Researcher: The target is cyclic pyranopterin monophosphate synthase MoaC, from the Bacteroidota/Chlorobiota group.

Target sequence: MSQIIKEDFQKKSHKPGDERLEAGSGRTALAFGKIEMQPATIGKILNGEIKKGNVLEAARITAMMGAKSTSSLFPHCYPTALTDIQLDIEPLEEQACINIQAYTRAGGPVGVEMEALTAVTLACLTIYDMCKSTDKQIRITDVHLVSKTGGQGGGYRTN

Starting minibinder: MLDKLLKLLYKTDDQELMKTTQEFAMYYVLPGYKKPSKKTIKRFKKLYKKFKKNNPDIDIDID

Predicted starting complex, target first:
């Protein structure tokens, strides 16, 4: 079940960023990150066997705080009222990783890509911190911006 | 309770309310996390009262 808490508090999300750009001058961003770890560790996360607590829920809390606190962390980021935050955490036991995507949206005028990147990064760090005593081989990798829309140059998408 | 705290965290831009809300939310998801202090509870209630006037669909009882 792909979940943002209560489906980003409004609806279930299949994948962040798959939705059409809404009419108007809104700004959107989608970021990706990956945590590599042993399949057995992912199994423990899914079975609720990590002693420090609910790993995926803690990651969602921290990611949301990160997205909303981005301007207090980075000197060139301005306070932005996010109108949407969606976090998709996809554990892939057979692939020995957890894929994380964060989607952010605001009315403008500033872009929201740093908010998405911060959310992904902090989710990864939370999972790392909660699982590091169980798994000594955890790596955070592949953190990047997938897409953004709105702004002077228009939108773009990367893989 | 957690669902309501997460909805509050999503909706507010008040940094102090966000931090106190995060403290409560983490207490619910992490065994052994310290219960919010009496000072934090008092501060949360004060900030939440102001917030609730404009957001009646959220109803949180910390006591």
């Amino acid at each position: 079940m792909s979940q943002i808490i209560k489906e980003d508090f409004q609806k279930k999300s299949h994948k962040p960023g798959d939705e059409r750009l809404e009419a108007g001058s809104g700004r959107t961003a989608l970021a990706f990150g990956k945590i590599e770890m042993q399949p057995a560790t992912i199994g423990k996360i899914l079975n609720g066997e990590i002693k420090k607590g609910n790993v995926l829920e803690a990651a969602r809390i921290t990611a949301m705080m990160g997205a909303k606190s981005t301007s207090s962390l980075f000197p060139h980021c301005y306070p932005t009222a996010l109108t949407d935050i969606q976090l998709d955490i996809e554990p892939l036991e057979e692939q020995a990783c957890i894929n994380i995507q964060a989607y952010t949206r605001a009315g403008g005028p500033v872009g929201v890509e740093m908010e998405a990147l911060t959310a992904v990064t902090l989710a990864c760090l939370t999972i790392y911190d909660m699982c590091k005593s169980t798994d000594k081989q955890i790596r955070i990798t592949d953190v990047h911006l997938v897409s953004k829309t709105g702004g002077q140059g228009g939108g773009y998408r990367t893989n | 309770m957690l669902d309501k705290l997460l909805k509050l965290l999503y909706k507010t831009d008040d940094q102090e309310l966000m931090k106190t809300t995060q403290e409560f939310a983490m207490y619910y998801v992490l065994p052994g996390y310290k219960k919010p202090s009496k000072k934090t509870i008092k501060r949360f209630k004060k900030l939440y009262k102001k917030f609730k006037k404009n957001n009646p669909d959220i109803d949180i009882d910390i006591d």

Modeller: Every structure here, and every gain, loss or tie, is a computational estimate, not a measurement.

Researcher: What does M18Q, in the binder's second helix, do?

Modeller: It ranks lower than the starting design. Binder M18 lies against target M65 and K68, and with glutamine the complex cannot be placed reliably. A polar amide probably makes a poor neighbour for the target's methionine.

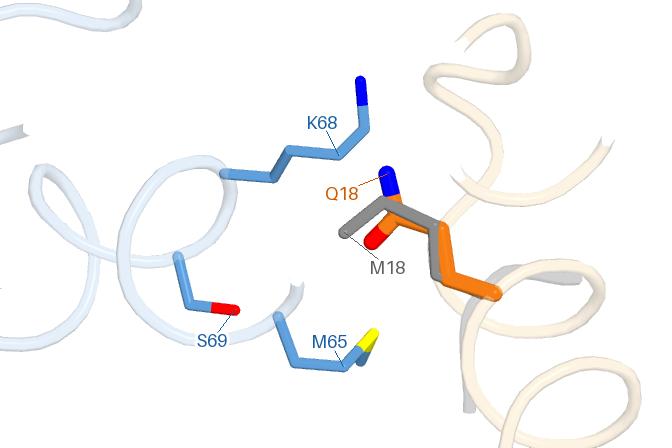
M18Q near target M65, K68 and S69, with the old side chain gray, the new one orange and target residues blue. Only one of the repeated predictions is pictured each time, with dashes for its possible hydrogen bonds; the text follows the consensus of the predictions, so the two can differ.

Researcher: And D3Y/Y10R/V29S?

Modeller: This scores below the start, with no dependable binding arrangement. Binder D3 has no lasting contact, but Y10 rests on target F9, M64, D84 and I85, and V29 on target A58 and I61. Giving up that ring and that hydrophobic side chain may both hurt, though their effects can't be separated.

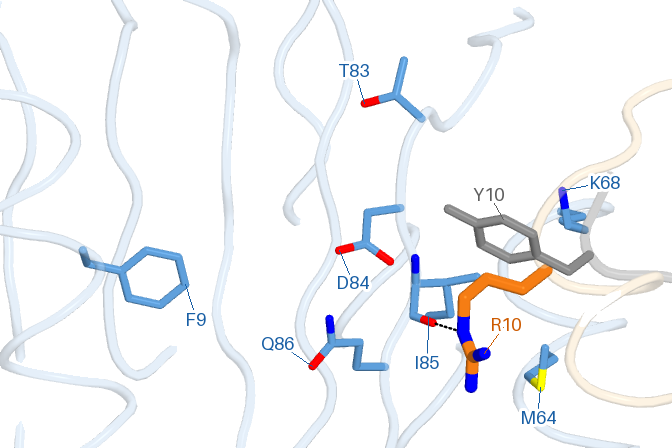
Y10R beside target F9, M64, K68, D84 and I85.

Researcher: How does Q22E, in the second helix, fare?

Modeller: It ranks about level with the start. Glutamate leans on target M65 just as glutamine does, and its charge finds no partner.

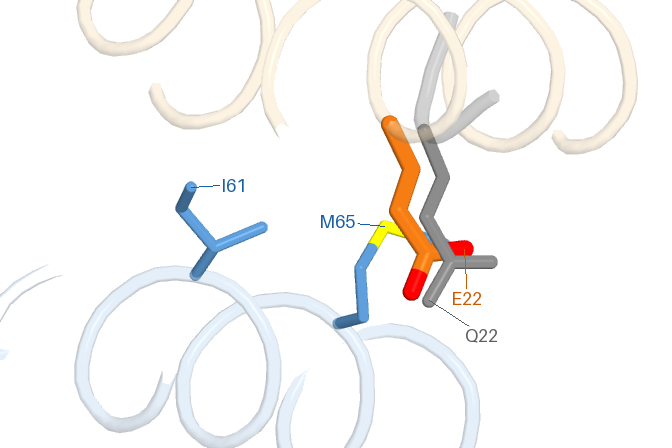
Q22E with target I61 and M65.

Researcher: What about Y10F, in the first helix?

Modeller: The modelled interface is about as good as before. Phenylalanine loses the hydrogen bond to target T83's backbone and the contact with target F9, but stays against M64, D84 and I85 and reaches L82. Here the ring seems to matter more than its hydroxyl.

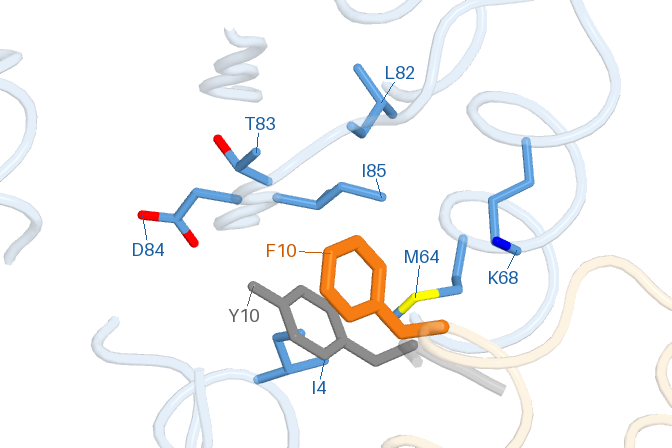
Y10F among target M64, L82, T83, D84 and I85.

Researcher: And L6D, in the same helix?

Modeller: It is predicted to bind more weakly. Binder L6 nestles against target F9 and I61, while the aspartate version has no clear placement. A short acid offers little hydrophobic surface and may be repelled by nearby target E57.

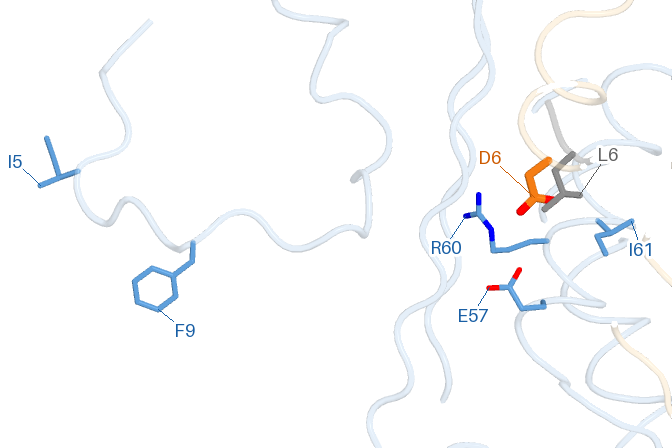
L6D near target F9, E57 and I61.

Researcher: What happens with K11Y, at that helix's end?

Modeller: It ranks higher and becomes the running best. The lysine has no persistent contact, and the tyrosine only grazes target K15, P16 and K68, so the benefit may be indirect. Binder L9's backbone now hydrogen-bonds to target K68, and binder Y10 to target D84. Meanwhile, binder L9 leaves target M65, and binder D13 loses its salt bridge to target K68.

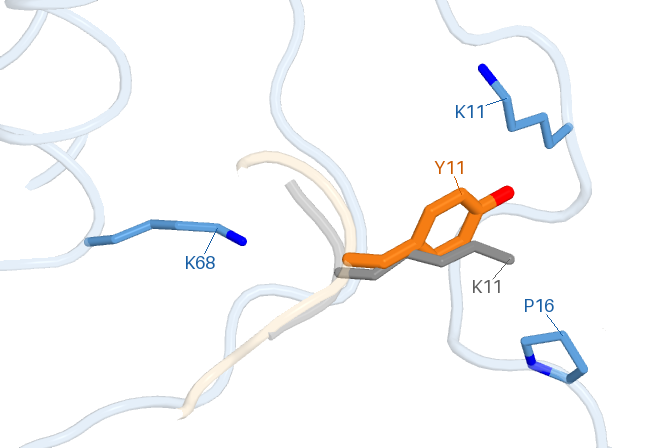
Binder K11Y near target K11, P16 and K68.

Researcher: How does L2F/L6G/Q15K compare with that?

Modeller: It scores far below, and no trustworthy complex emerges. Beforehand, binder L2 touches target E57, binder L6 skims target I61 and M64, and binder Q15 hydrogen-bonds to target K68's backbone. Glycine could loosen the first helix, and the new lysine could repel K68, but neither is tested alone.

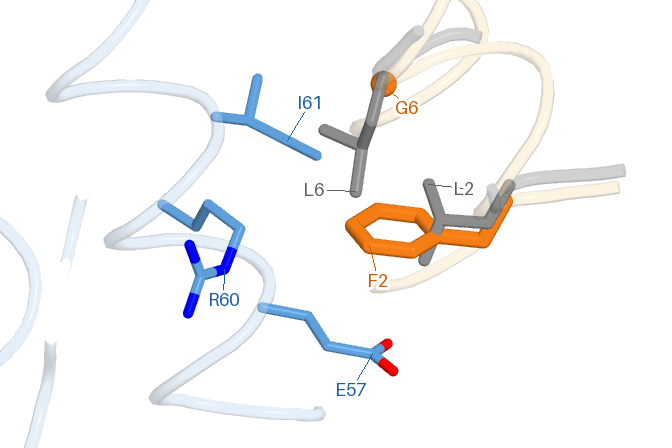
L2F/L6G with target E57, R60 and I61.

Researcher: And Q22Y?

Modeller: It roughly ties with the running best, so it isn't kept. The ring adds target I61 to glutamine's contact with M65, while binder V29 slips off target E57. The extra surface alone brings no clear gain.

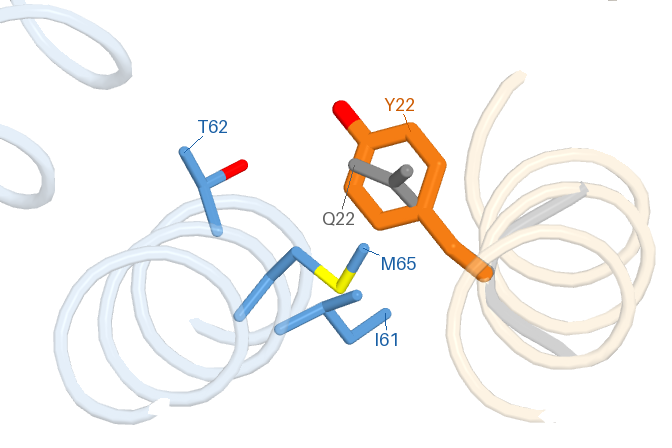
Q22Y beside target I61, T62 and M65.

Researcher: What about L6K/Q22Y/L30A?

Modeller: The modelled interface improves greatly, and all three replacements carry forward. Where binder L6 made only light contact, K6 lies along target F9 and I61 and forms salt bridges with target E7 and E57. Binder Y22 covers target I61, T62 and M65, and now hydrogen-bonds to T62.

In the loop after the second helix, A30 only brushes target M130, on which leucine rested. Its neighbours gain hydrogen bonds, binder G32 to target K52 and binder Y33 to target D129, though binder Y10 loses target D84. Since Q22Y alone is neutral, the gain appears to need one or both of the other replacements.

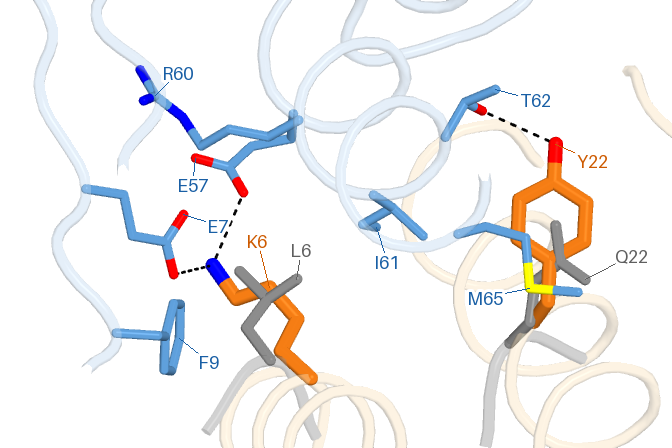
L6K/Q22Y with target E7, F9, E57, I61, T62 and M65.

Researcher: How does Q15M/K46R/N54E do?

Modeller: Its rank hardly moves, and the running best stands. Methionine, like glutamine, just skims the target around S69 and S72. Binder positions 46 and 54, in the third helix, make no regular contact before or after.

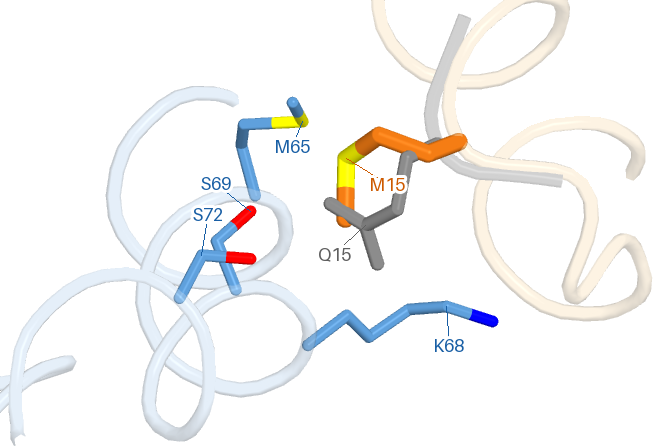
Q15M near target M65, K68, S69 and S72.

Researcher: And K19R/Y22L/Y33Q?

Modeller: This ranks far worse, with the binder's placement left uncertain. Binder K19 only grazes target M65, so the tyrosines are likelier causes. Leucine cannot make Y22's hydrogen bond to target T62, and glutamine lacks Y33's ring, which lies on target M130.

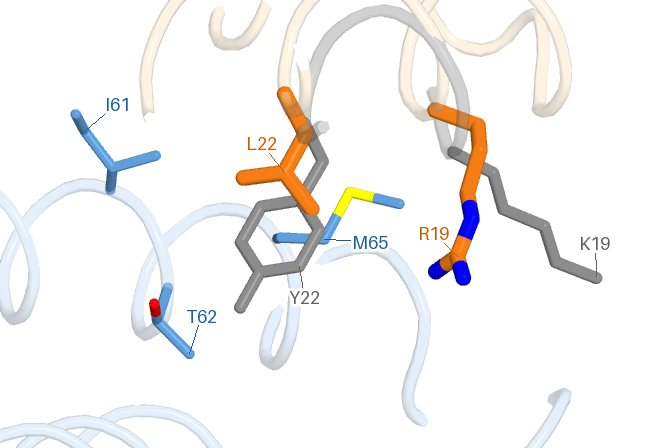
Y22L/K19R with target I61, T62 and M65.

Researcher: What does Q15M/Y22F/A30L give?

Modeller: The modelled interface deteriorates. Binder position 15 stays peripheral, and F22 still covers target I61, T62 and M65 but cannot hydrogen-bond to T62. Binder L30 regains target M130, while the loop's bonds to target K52 and D129 disappear. The missing hydroxyl or the bulkier loop residue could be responsible.

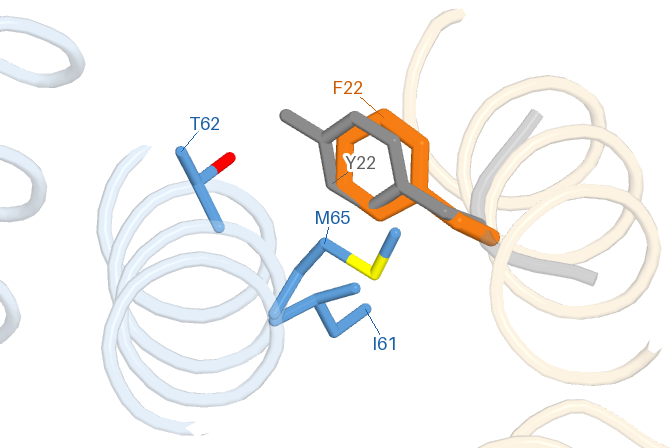
Y22F against target I61, T62 and M65.

Researcher: And Y10N/M18I/K19Y?

Modeller: It is predicted to bind much more weakly, and has no reliable docked position. In the running best, binder Y10 touches target F9, Q10, K11, M64 and I85, a spread that small asparagine is unlikely to match. Binder positions 18 and 19 both touch target M65, so their new shapes may contribute too.

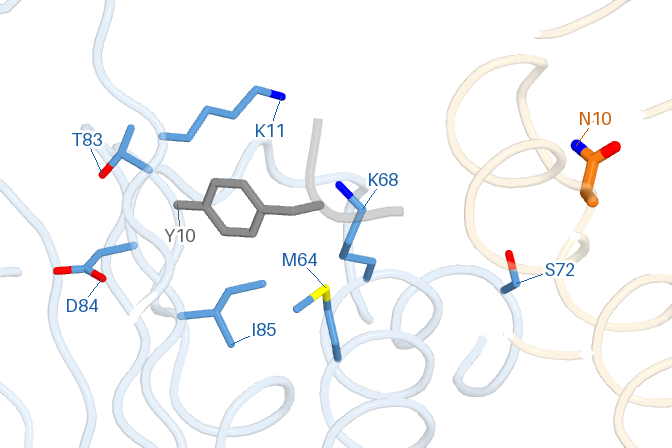
Y10N laid onto the earlier design's pose, near target K11, M64, T83 and I85.

Researcher: What about Q15M/M18A/T20A, all in the second helix?

Modeller: It scores above the running best and takes its place. Binder M15 settles on target K68, which glutamine only brushed. Binder A18 keeps target M65 but releases K68, and position 20 stays out of contact. Binder L9 also gains packing on target K68, and binder Y10 recovers its bond to target D84, although the loop's bonds to target K52 and D129 go.

Q15M brings no gain in its earlier combinations, so perhaps the smaller residue at 18 makes room for it. Alanine also favors helices, and no replacement can be credited alone.

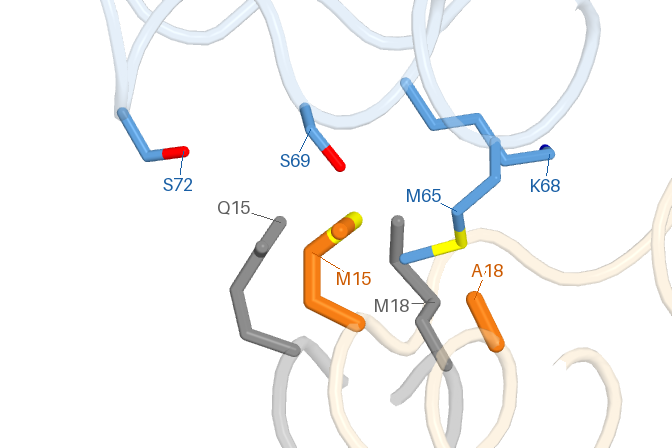
Q15M/M18A with target M65, K68, S69 and S72.

Researcher: How does L2I/K6Q/D13N fare?

Modeller: It ranks lower. Binder Q6 still touches target I61, but the salt bridge to target E57 becomes a neutral hydrogen bond. Binder I2 rests on I61, and N13 only brushes target A81. The binder also shifts, and its L9 no longer lies against target K68, so the lost charge is only one plausible cause.

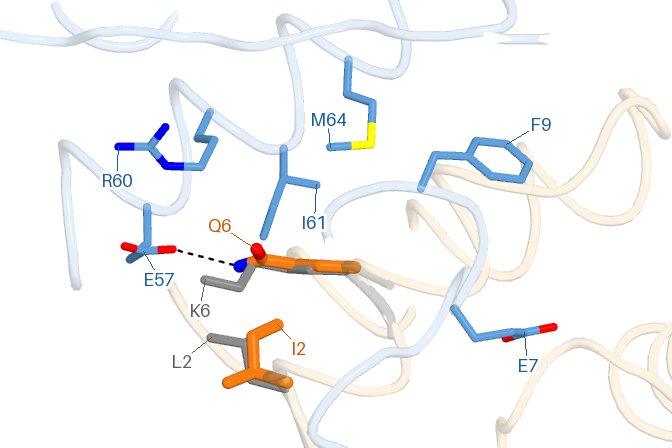
K6Q/L2I near target F9, E57, R60 and I61.

Researcher: And L2N/D13Y/Y22M?

Modeller: This scores well below the running best. Binder position 2 remains marginal, and loop residue Y13 gains contact with target A81 and a hydrogen bond to target L82's backbone. But binder M22 keeps only target M65, giving up I61 and T62, which probably outweighs those additions.

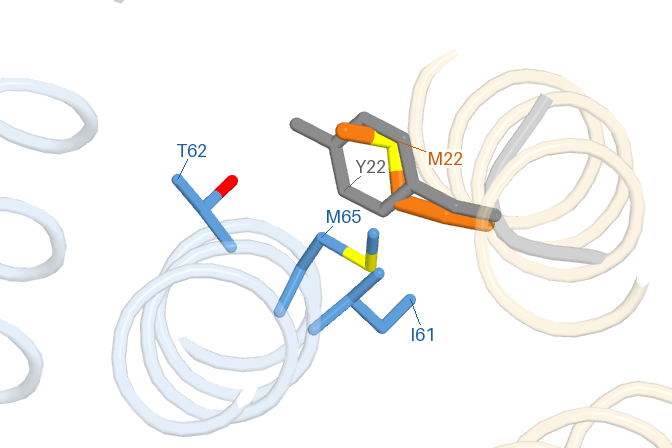
Y22M beside target I61, T62 and M65.

Researcher: What does K6R/Y22I/M26L do?

Modeller: The modelled interface deteriorates sharply. Binder R6 keeps the salt bridge to target E57, but leaves I61 and brings its positive charge close to target R60. Binder I22 retains tyrosine's neighbours without the hydrogen bond to target T62, while L26 keeps target A58 and I61 and adds T62. Repulsion and the missing bond are both suspects.

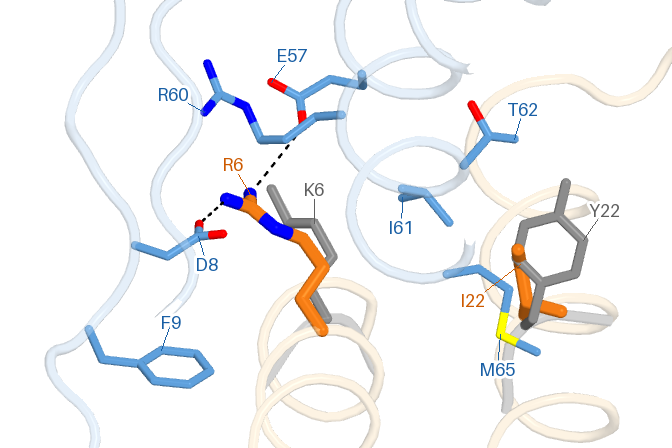
K6R/Y22I with target E57, R60, I61, T62 and M65.

Researcher: And Y10H/A18D/K19L?

Modeller: It ranks far lower. Binder H10 still touches target D84, but loses the hydrogen bonds to it and to target K68, along with the F9 contact. Binder D18 gains a salt bridge to target K68, yet puts a charge against M65, and binder M15 comes off K68. Binder L19 touches target M65, as lysine does. The new ion pair apparently cannot repay the losses.

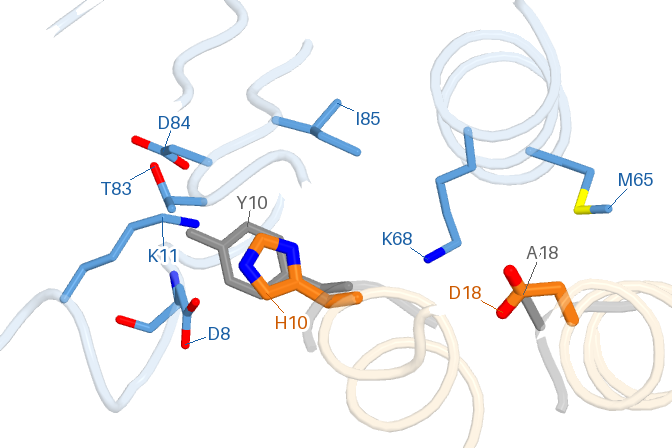
Y10H/A18D near target M65, K68, T83 and D84.

Researcher: Which design is best overall?

Modeller: The one carrying L6K/K11Y/Q15M/M18A/T20A/Q22Y/L30A. It ranks far better than the start, and its interface is predicted with confidence.

Final sequence: MLDKLKKLLYYTDDMELAKATYEFAMYYVAPGYKKPSKKTIKRFKKLYKKFKKNNPDIDIDID

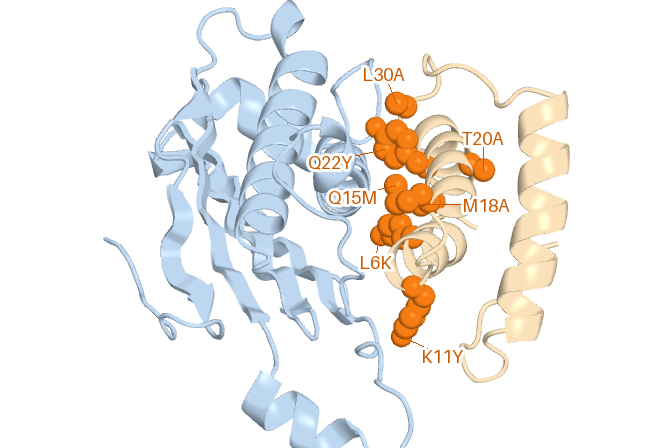
The final complex, with the target pale blue, the binder pale orange and side chains that differ from the start as orange spheres.

Researcher: So what does this target want from a binder?

Modeller: The predictions favor covering the target helix that carries A58, I61, M64 and M65 with hydrophobic side chains, here binder L9, A18, Y22, A25, M26 and V29. Backbone hydrogen bonds hold either end, from binder L9, Y10 and T12 to target K68 and from binder V29 to target N54.

They favor lysine at binder position 6, reaching across target I61 to E57, and a large aromatic ring at 10. Tyrosine suits 11, perhaps indirectly. At 22, tyrosine can both cover the helix and bond to target T62, and every design that then replaces it ranks lower, always with other changes. Methionine at 15 with alanine at 18, and alanine at 30, are likewise supported only in combination.

The predictions argue against aspartate at 6 and glutamine at 18. Less certainly, they discourage glycine, glutamine or arginine at 6, aspartate at 18, and arginine, asparagine or histidine at 10. New contacts at the edges do not appear to make up for weakening these central positions.